Designing a nanobody against an Hsp20/alpha crystallin family protein

The binder covers a patch of strands and loops on an Hsp20/alpha crystallin family protein from Exilibacterium tricleocarpae. This surface mixes arginines, neighbouring acidic residues, hydrophobic side chains and backbone groups available for hydrogen bonding.

Target sequence: MMAMTTSLSALMKSLLRLDAESHRGVAWQPLADIYRGENEWLLKVELAGVRAEDLQLRPQGRRLLLRGLRRDQLAPCIHISQSMEIAYNRFERVFDFAFDVEAARIETEYRDGMLYIHLRVGDIR

Starting nanobody: QVQLVESGGALVQPGGSLRLSCAASGFTFSIDNARWYRQAPGKEREWVAGMNKILDVKSYEDSVKGRFTISRDDARNTVYLQMNSLKPEDTAVYYCNVLWDGEYWGQGTQVTVSS

Co-folded model of the target and the binder:
Amino acid sequence: MMAMTTSLSALMKSLLRLDAESHRGVAWQPLADIYRGENEWLLKVELAGVRAEDLQLRPQGRRLLLRGLRRDQLAPCIHISQSMEIAYNRFERVFDFAFDVEAARIETEYRDGMLYIHLRVGDIR
Amino acid sequence: QVQLVESGGALVQPGGSLRLSCAASGFTFSIDNARWYRQAPGKEREWVAGMNKILDVKSYEDSVKGRFTISRDDARNTVYLQMNSLKPEDTAVYYCNVLWDGEYWGQGTQVTVSS
Repeated sequence: MMAMTTSLSALMKSLLRLDAESHRGVAWQPLADIYRGENEWLLKVELAGVRAEDLQLRPQGRRLLLRGLRRDQLAPCIHISQSMEIAYNRFERVFDFAFDVEAARIETEYRDGMLYIHLRVGDIR
Repeated sequence: QVQLVESGGALVQPGGSLRLSCAASGFTFSIDNARWYRQAPGKEREWVAGMNKILDVKSYEDSVKGRFTISRDDARNTVYLQMNSLKPEDTAVYYCNVLWDGEYWGQGTQVTVSS
């Protein structure tokens, strides 16, 4: 029996391409890993090529809103495009939580194109 | 209505100083990121300085490092660019840029450095 092992990867590439090619205000979504500990959360967000000053991280009720711009900085190009998969311009990712993110302590680190967001909550019910 | 308004641009002599302000109104909370750009006549708009509050980052284009300082005043929801040791090459219209639910630009303030 043969399994179709490429479908998830192909689907994810299609979804990312559709987001990047949709010009109706849809922003691309950064990939993220989410870790939970006792009264704390760690978010690890892949933002290669995004400058720190082009990030916006906004607590908004029970949501943590990540937005910004990935600017395409390719200098003059004399080559013909063969494959275009990387999304640029606006990005947006919303993280939903069961607690008030505005009351949480937020610490961040941005290095090597990875954004680390550490959320600490005082009272989880 | 969300607006950004720059001010503080003036004519100054080389070696002088100016402080530009970018006042934000209509935002529901404090500005957490900002960039200054400048555009000289006939040239492309270029990035000068940027900041991000939550990441605790300030960054500068190489030609202005040590002379320009970006800062903010949360109480006034205002971003500043302190420009010291001004040179004729700094002559440009300076624009403030903020990301919120989209990208916002002010209308610019003219800085002219000439004797």

All structures and effects on binding here come from computation, with nothing measured in an experiment. Residues are numbered sequentially along each chain, not by an antibody scheme. Mutations are always in the binder, whose binding loops are CDR1, CDR2 and CDR3. Each candidate is made from and compared with the parent, the best design so far.

What do R35V, L55I and L99P do together? In CDR1, R35 forms a salt bridge with target D54. Binder L55 in CDR2 rests against target A52, L55 and T108, while L99 in CDR3 touches target D54 and L69 and makes a backbone hydrogen bond to target Q56.

Result: The candidate is predicted to bind much worse, with no reliable placement on the target. Losing the salt bridge or constraining the backbone with proline could each contribute.

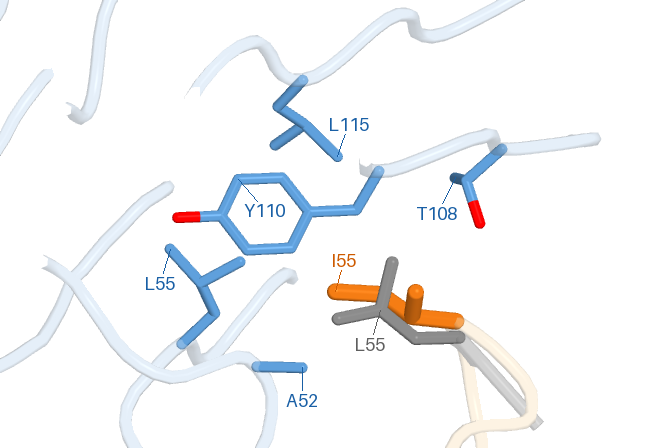
L55I near target A52, L55 and T108, with the old side chain gray, the new one orange and target residues blue. The close-ups each come from a single predicted structure, whose polar contacts are dashed; only those that persist from model to model count as bonds in the text.

What about N33S alone? In CDR1, N33 only grazes target E53, L55 and Q56.

Result: The predicted effect is negative, and the binding position is uncertain. Such faint contacts do not explain the loss.

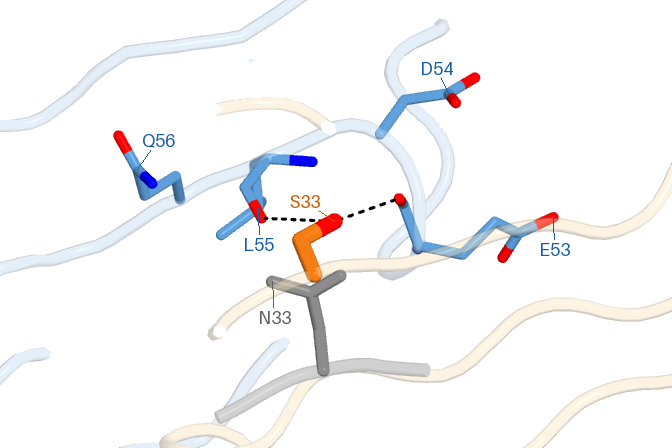
N33S beside target E53, L55 and Q56.

How does L99G fare? It removes the side chain lying against target D54 and L69.

Result: The modelled interaction gets weaker, without a dependable structure. Glycine probably gives up packing and loosens CDR3.

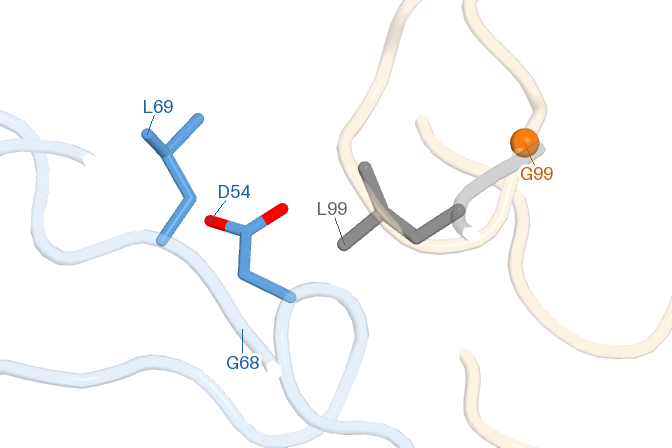
L99G with target D54, G68 and L69.

What follows from F29W, I54R and L99V? F29 in CDR1 leans on target R58, I54 in CDR2 touches target L57 and bonds through its backbone to target T108, and L99 meets target D54 and L69.

Result: This candidate is predicted to bind better and becomes the parent. W29 stays against target R58, R54 adds packing with target T108, and V99 sits on target G68 and L69. Binder L55 also gains contact with target Y110. The fit may be closer, but this comparison cannot apportion the credit.

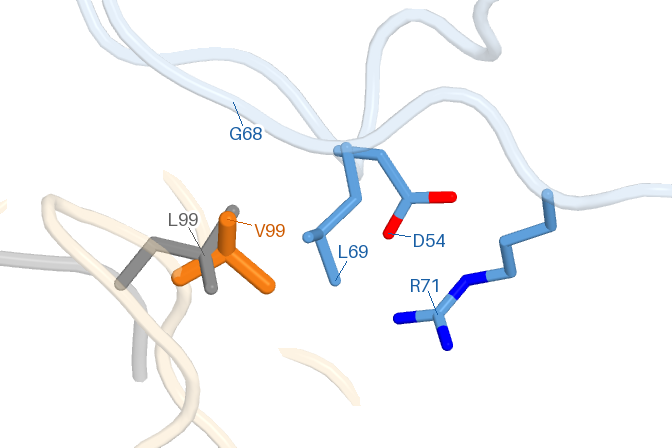
L99V with target D54, G68 and L69.

What does R35S do? R35 touches target E53 and pairs with target D54, but lies near the like charges of target R51 and R71.

Result: The modelled interaction gets stronger, and the mutation is carried forward. S35 hardly reaches the target, while binder N97 gains a hydrogen bond to target R71. Relief from repulsion plausibly outweighs the lost salt bridge.

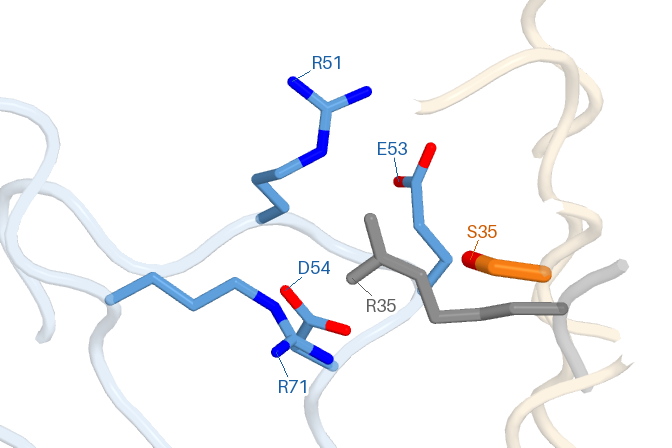
R35S among target R51, E53, D54 and R71.

How does CDR2 respond to M51A, N52S and L55M? M51 brushes target E53, N52 hydrogen bonds to the backbone of target A52 and L55, and binder L55 contacts target A52, L55 and Y110.

Result: The predicted effect is strongly negative, and no convincing complex emerges. One possible cause is that serine is too short to keep asparagine's bonds.

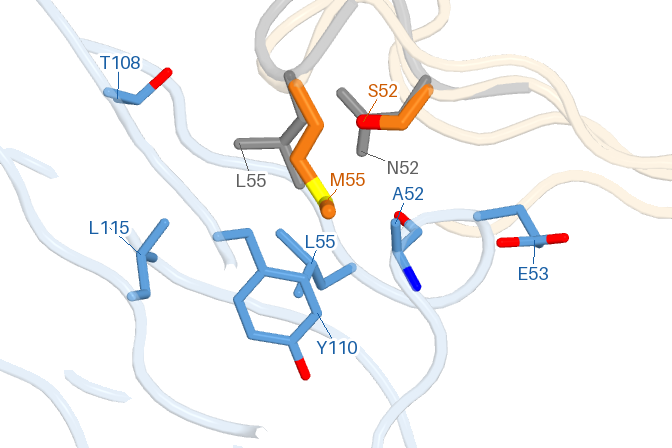
L55M and N52S, overlaid on the parent's pose, near target A52, L55 and Y110.

What happens with the reversal V99L? V99 in this parent touches target D54, G68 and L69.

Result: Leucine is predicted to bind worse. It keeps those contacts, and CDR3 gains backbone hydrogen bonds to target Q56 and R67. However, binder W100 loses packing with target L65 and R67, as does binder D32 with target Q56. The smaller valine may let its neighbours settle better.

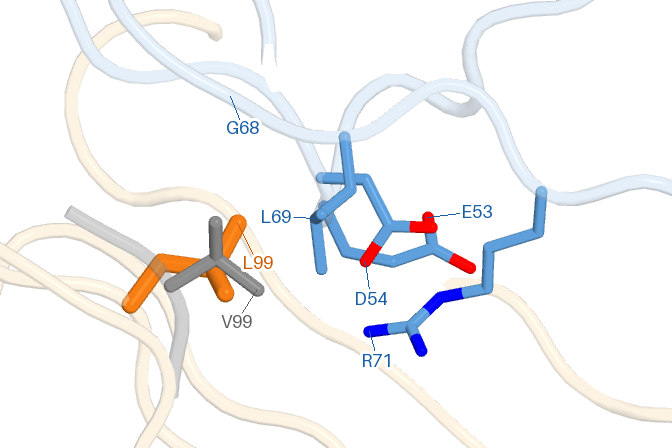
V99L with target D54, G68 and L69.

What is the effect of S30R, G50L and D101L? S30 lightly touches target Q56 and R58, and G50 grazes target E53. D101 in CDR3 lies against target R67, its backbone bonded to target R90.

Result: The combination is predicted to be highly deleterious, leaving the pose unresolved. Larger side chains at two small positions may crowd the interface.

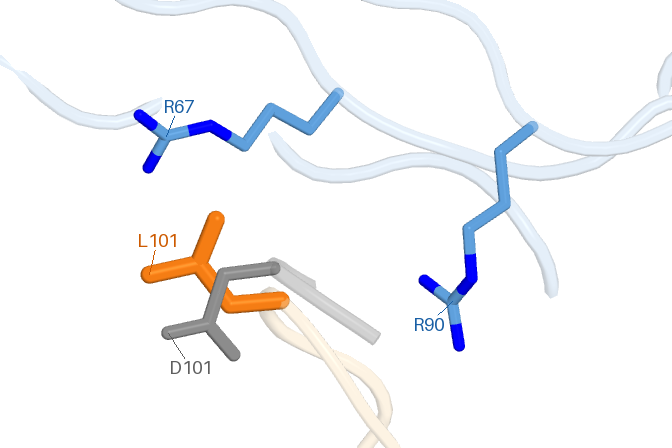
D101L beside target R67 and R90.

What comes of M51Y, N52L and N97D? M51 scarcely meets target E53, N52 bonds to the target backbone at A52 and L55, and N97 in CDR3 bonds to target R71.

Result: Predicted binding falls sharply, with no trustworthy arrangement. Leucine's side chain cannot hydrogen bond, which again suggests a role for N52 without isolating it.

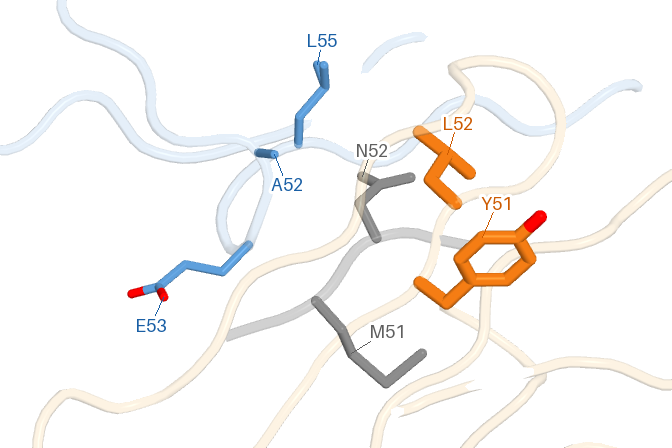
N52L and M51Y near target A52, E53 and L55.

How does W100D affect the interface? W100 in CDR3 spreads across target Q56, R58, L65 and R67.

Result: The modelled interaction gets far weaker, and the binder cannot be placed with confidence. A negative charge near two arginines apparently cannot replace the broad ring.

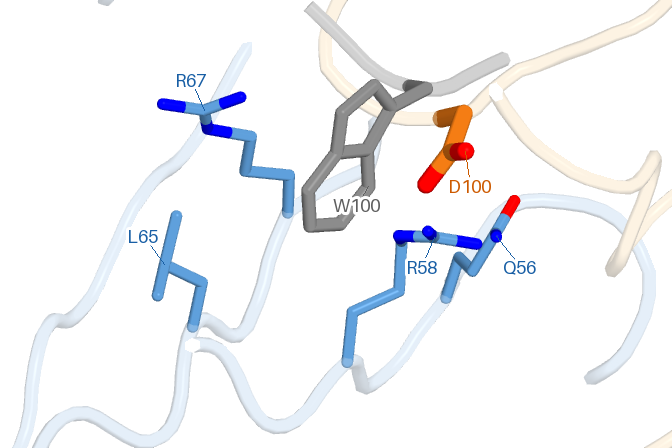
W100D, overlaid on the parent's pose, with target Q56, R58, L65 and R67.

What about W29D, D101Q and E103F? W29 rests on target R58, and D101 contacts target R67 and R90. E103 in CDR3 touches target L69 and forms a salt bridge with target R71.

Result: This candidate is predicted to bind much worse and has no clear pose. Removing both an aromatic contact and a charge pair is a plausible reason.

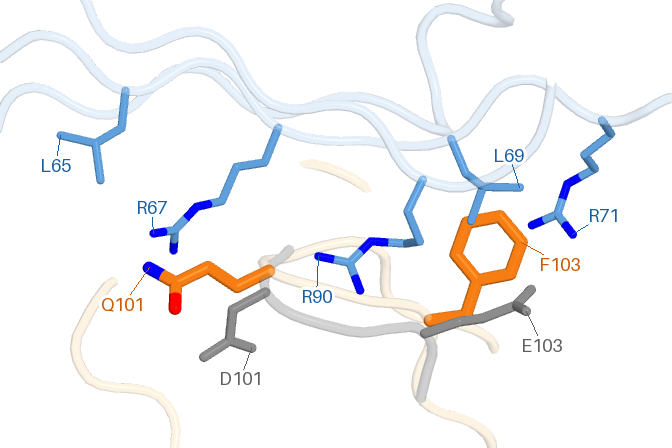
E103F and D101Q, overlaid on the parent's pose, near target R67, L69, R71 and R90.

What does N33S do alongside S59T and G102D? N33 now lies against target E53, S59 in CDR2 hydrogen bonds to the same glutamate, and G102 in CDR3 skims target R90.

Result: The predicted effect is positive, making this the new parent. S33 hydrogen bonds to the backbone of target E53 and L55, T59 keeps the bond to target E53, and D102 still hardly meets target R90. Binder D32 gains a backbone bond to target Q56. Since N33S alone is unfavorable in the starting design, its value probably depends on the surrounding mutations.

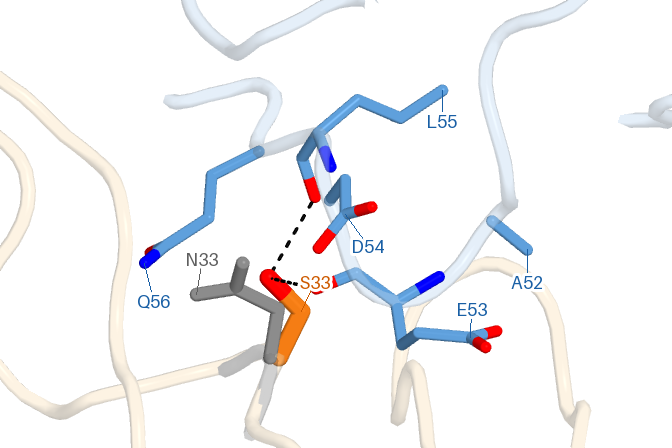
N33S beside target E53, D54 and L55.

How do A34I, N97L and V99Y fare? A34 in CDR1 grazes target E53, N97 bonds to target R71, and V99 sits on target G68 and L69.

Result: The modelled interaction gets much weaker. Y99 reaches additionally to target R67 and R90, and CDR1 gains hydrogen bonds, though I34 makes no stable contact. L97 loses the bond to target R71, binder D101 its bond to target R90, and binder E103 its packing with target L69. Disturbing CDR3 seems to cost more than the new contacts return.

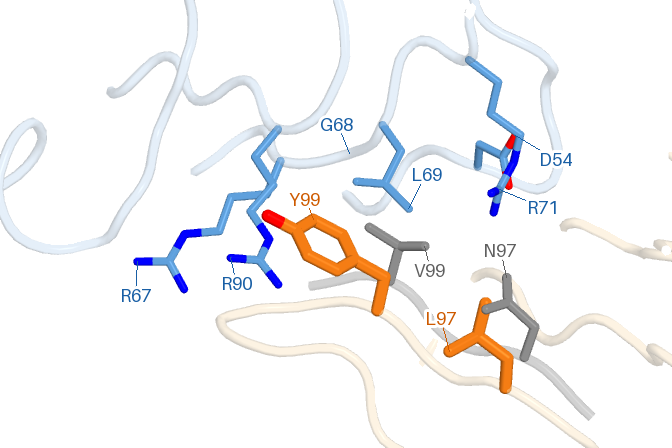
V99Y and N97L among target R67, L69, R71 and R90.

What follows from S33Y, D101A and E103I? S33 bonds to the target backbone at E53 and L55, the D101 backbone bonds to target R90, and E103 pairs with target R71.

Result: A large loss of binding is predicted, with the geometry uncertain. Tyrosine may not fit serine's space, and isoleucine cannot form the salt bridge.

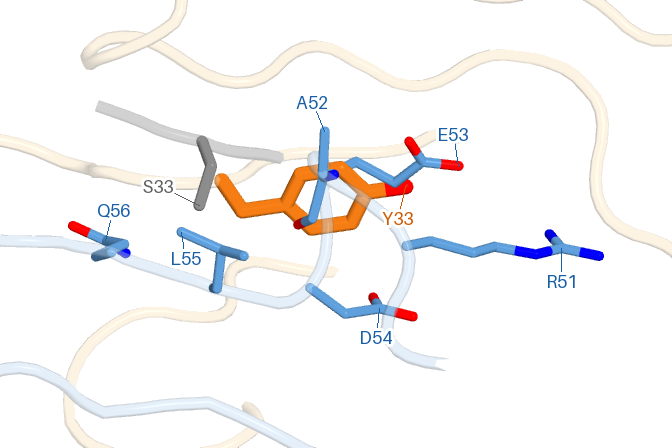
S33Y, overlaid on the parent's pose, near target E53, D54 and L55.

What happens with W29I, S33N and L55G? W29 touches target R58, S33 bonds to target E53 and L55, and binder L55 lies against target A52 and Y110.

Result: The set is predicted to be strongly deleterious, and no reliable complex forms in the model. Reduced packing in both CDR1 and CDR2 may contribute.

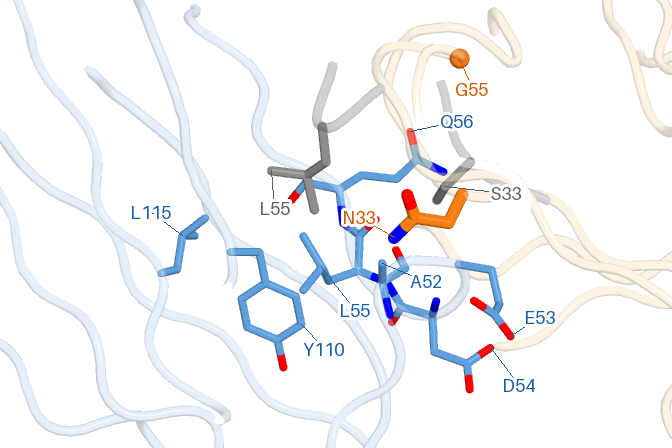
S33N and L55G, overlaid on the parent's pose, near target A52, E53, L55 and Y110.

How does W100D behave in this parent? W100 still covers target Q56, R58, L65 and R67.

Result: The candidate is predicted to bind worse. D100 touches target Q56, forms a salt bridge with target R58 and makes a backbone bond to target R90. These apparently fail to compensate for the ring's packing.

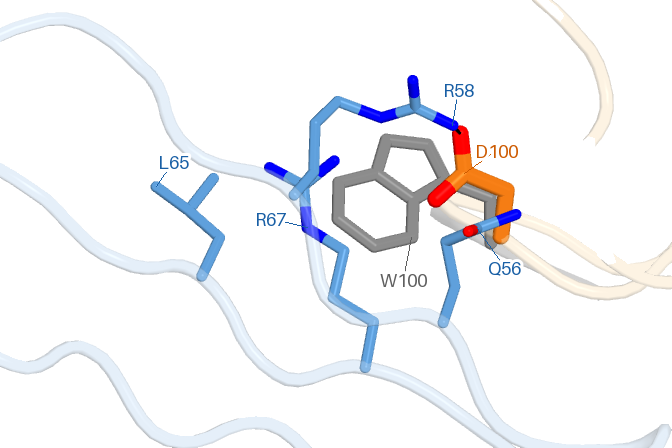
W100D with target Q56, R58, L65 and R67.

What do S35F, R54I and V98E do? S35 faintly contacts target E53 and D54, and V98 in CDR3 brushes target Q56. R54 both packs and hydrogen bonds with target L57 and T108.

Result: Binding is expected to be far worse, and the placement is unclear. Added bulk, a new charge and loss of arginine's bond to the target L57 backbone are all possible causes.

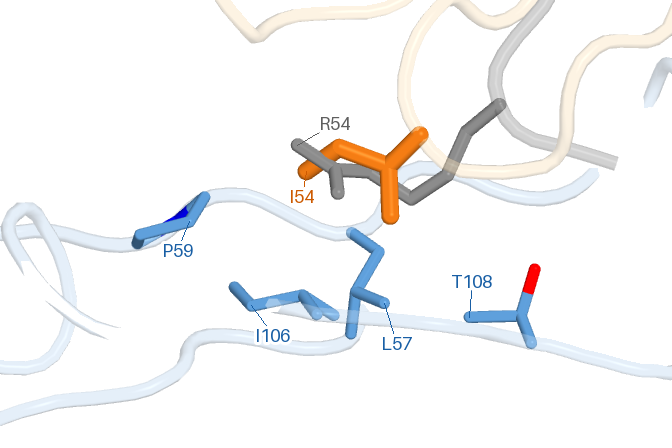
R54I near target L57, P59, I106 and T108.

What about G50F alone? G50 in CDR2 only just reaches target E53.

Result: The predicted effect is strongly negative, with no dependable pose. There is probably too little room here for a large side chain, consistent with the candidate containing G50L.

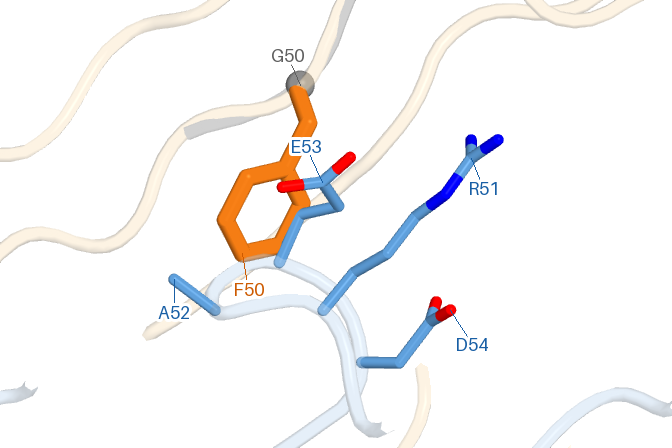
G50F, overlaid on the parent's pose, near target R51, A52 and E53.

How do S35K, R54K and V99Y act together? S35 lies near target E53 and D54, R54 engages target L57 and T108, and V99 rests on target G68 and L69.

Result: The modelled interaction weakens greatly, and its geometry is unresolved. Lysine at 35 may restore the repulsion from target arginines, while tyrosine may disturb CDR3.

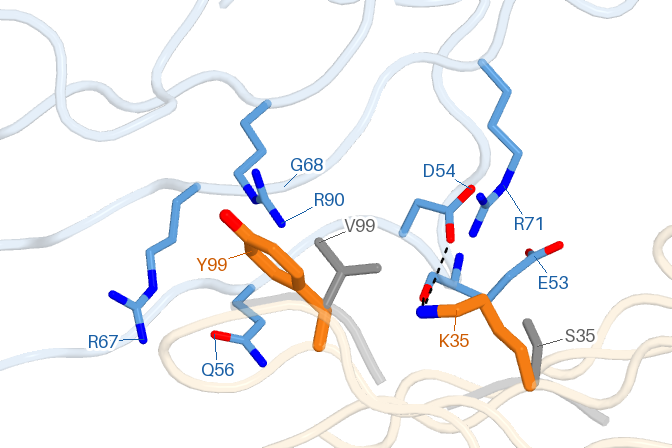
V99Y and S35K among target E53, D54, G68 and R71.

The best design overall carries F29W, N33S, R35S, I54R, S59T, L99V and G102D. It is predicted to bind far better than the start, with a confidently modelled interface.

Final sequence: QVQLVESGGALVQPGGSLRLSCAASGFTWSIDSASWYRQAPGKEREWVAGMNKRLDVKTYEDSVKGRFTISRDDARNTVYLQMNSLKPEDTAVYYCNVVWDDEYWGQGTQVTVSS

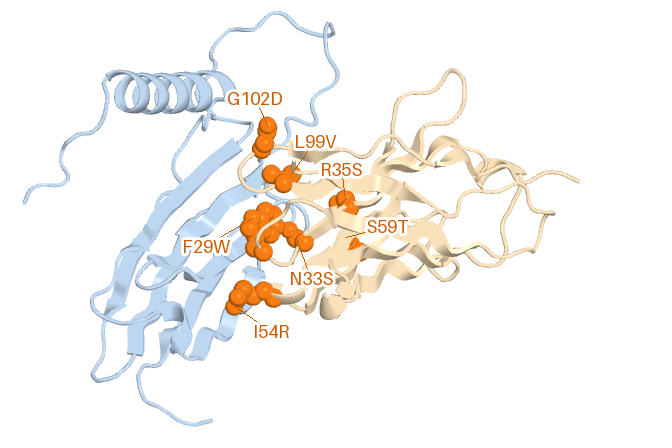
The final complex, with the target pale blue, the binder pale orange and side chains that differ from the start as orange spheres.

Against this target, the predictions favor a broad aromatic at binder position 100, covering target Q56, R58, L65 and R67, beside a compact valine at 99 on target G68 and L69. They also prefer serine to arginine at binder 35, and glycine to phenylalanine at 50. Single mutations support each of these choices.

Other preferences rest on modelled contacts and combined mutations, so they are less certain. Small polar side chains, binder S33 and N52, bond to the target backbone at A52, E53 and L55. Binder Y37, N97 and the acidic E103 hold target R71, while binder W47 and T59 bond to target E53. Binder W29, R54 and L55 supply packing against target R58, L57 and Y110, respectively. The predictions argue against positive charge at binder 35, bulk at 50, glycine or larger residues than valine at 99, and trading the ring at 100 for a salt bridge.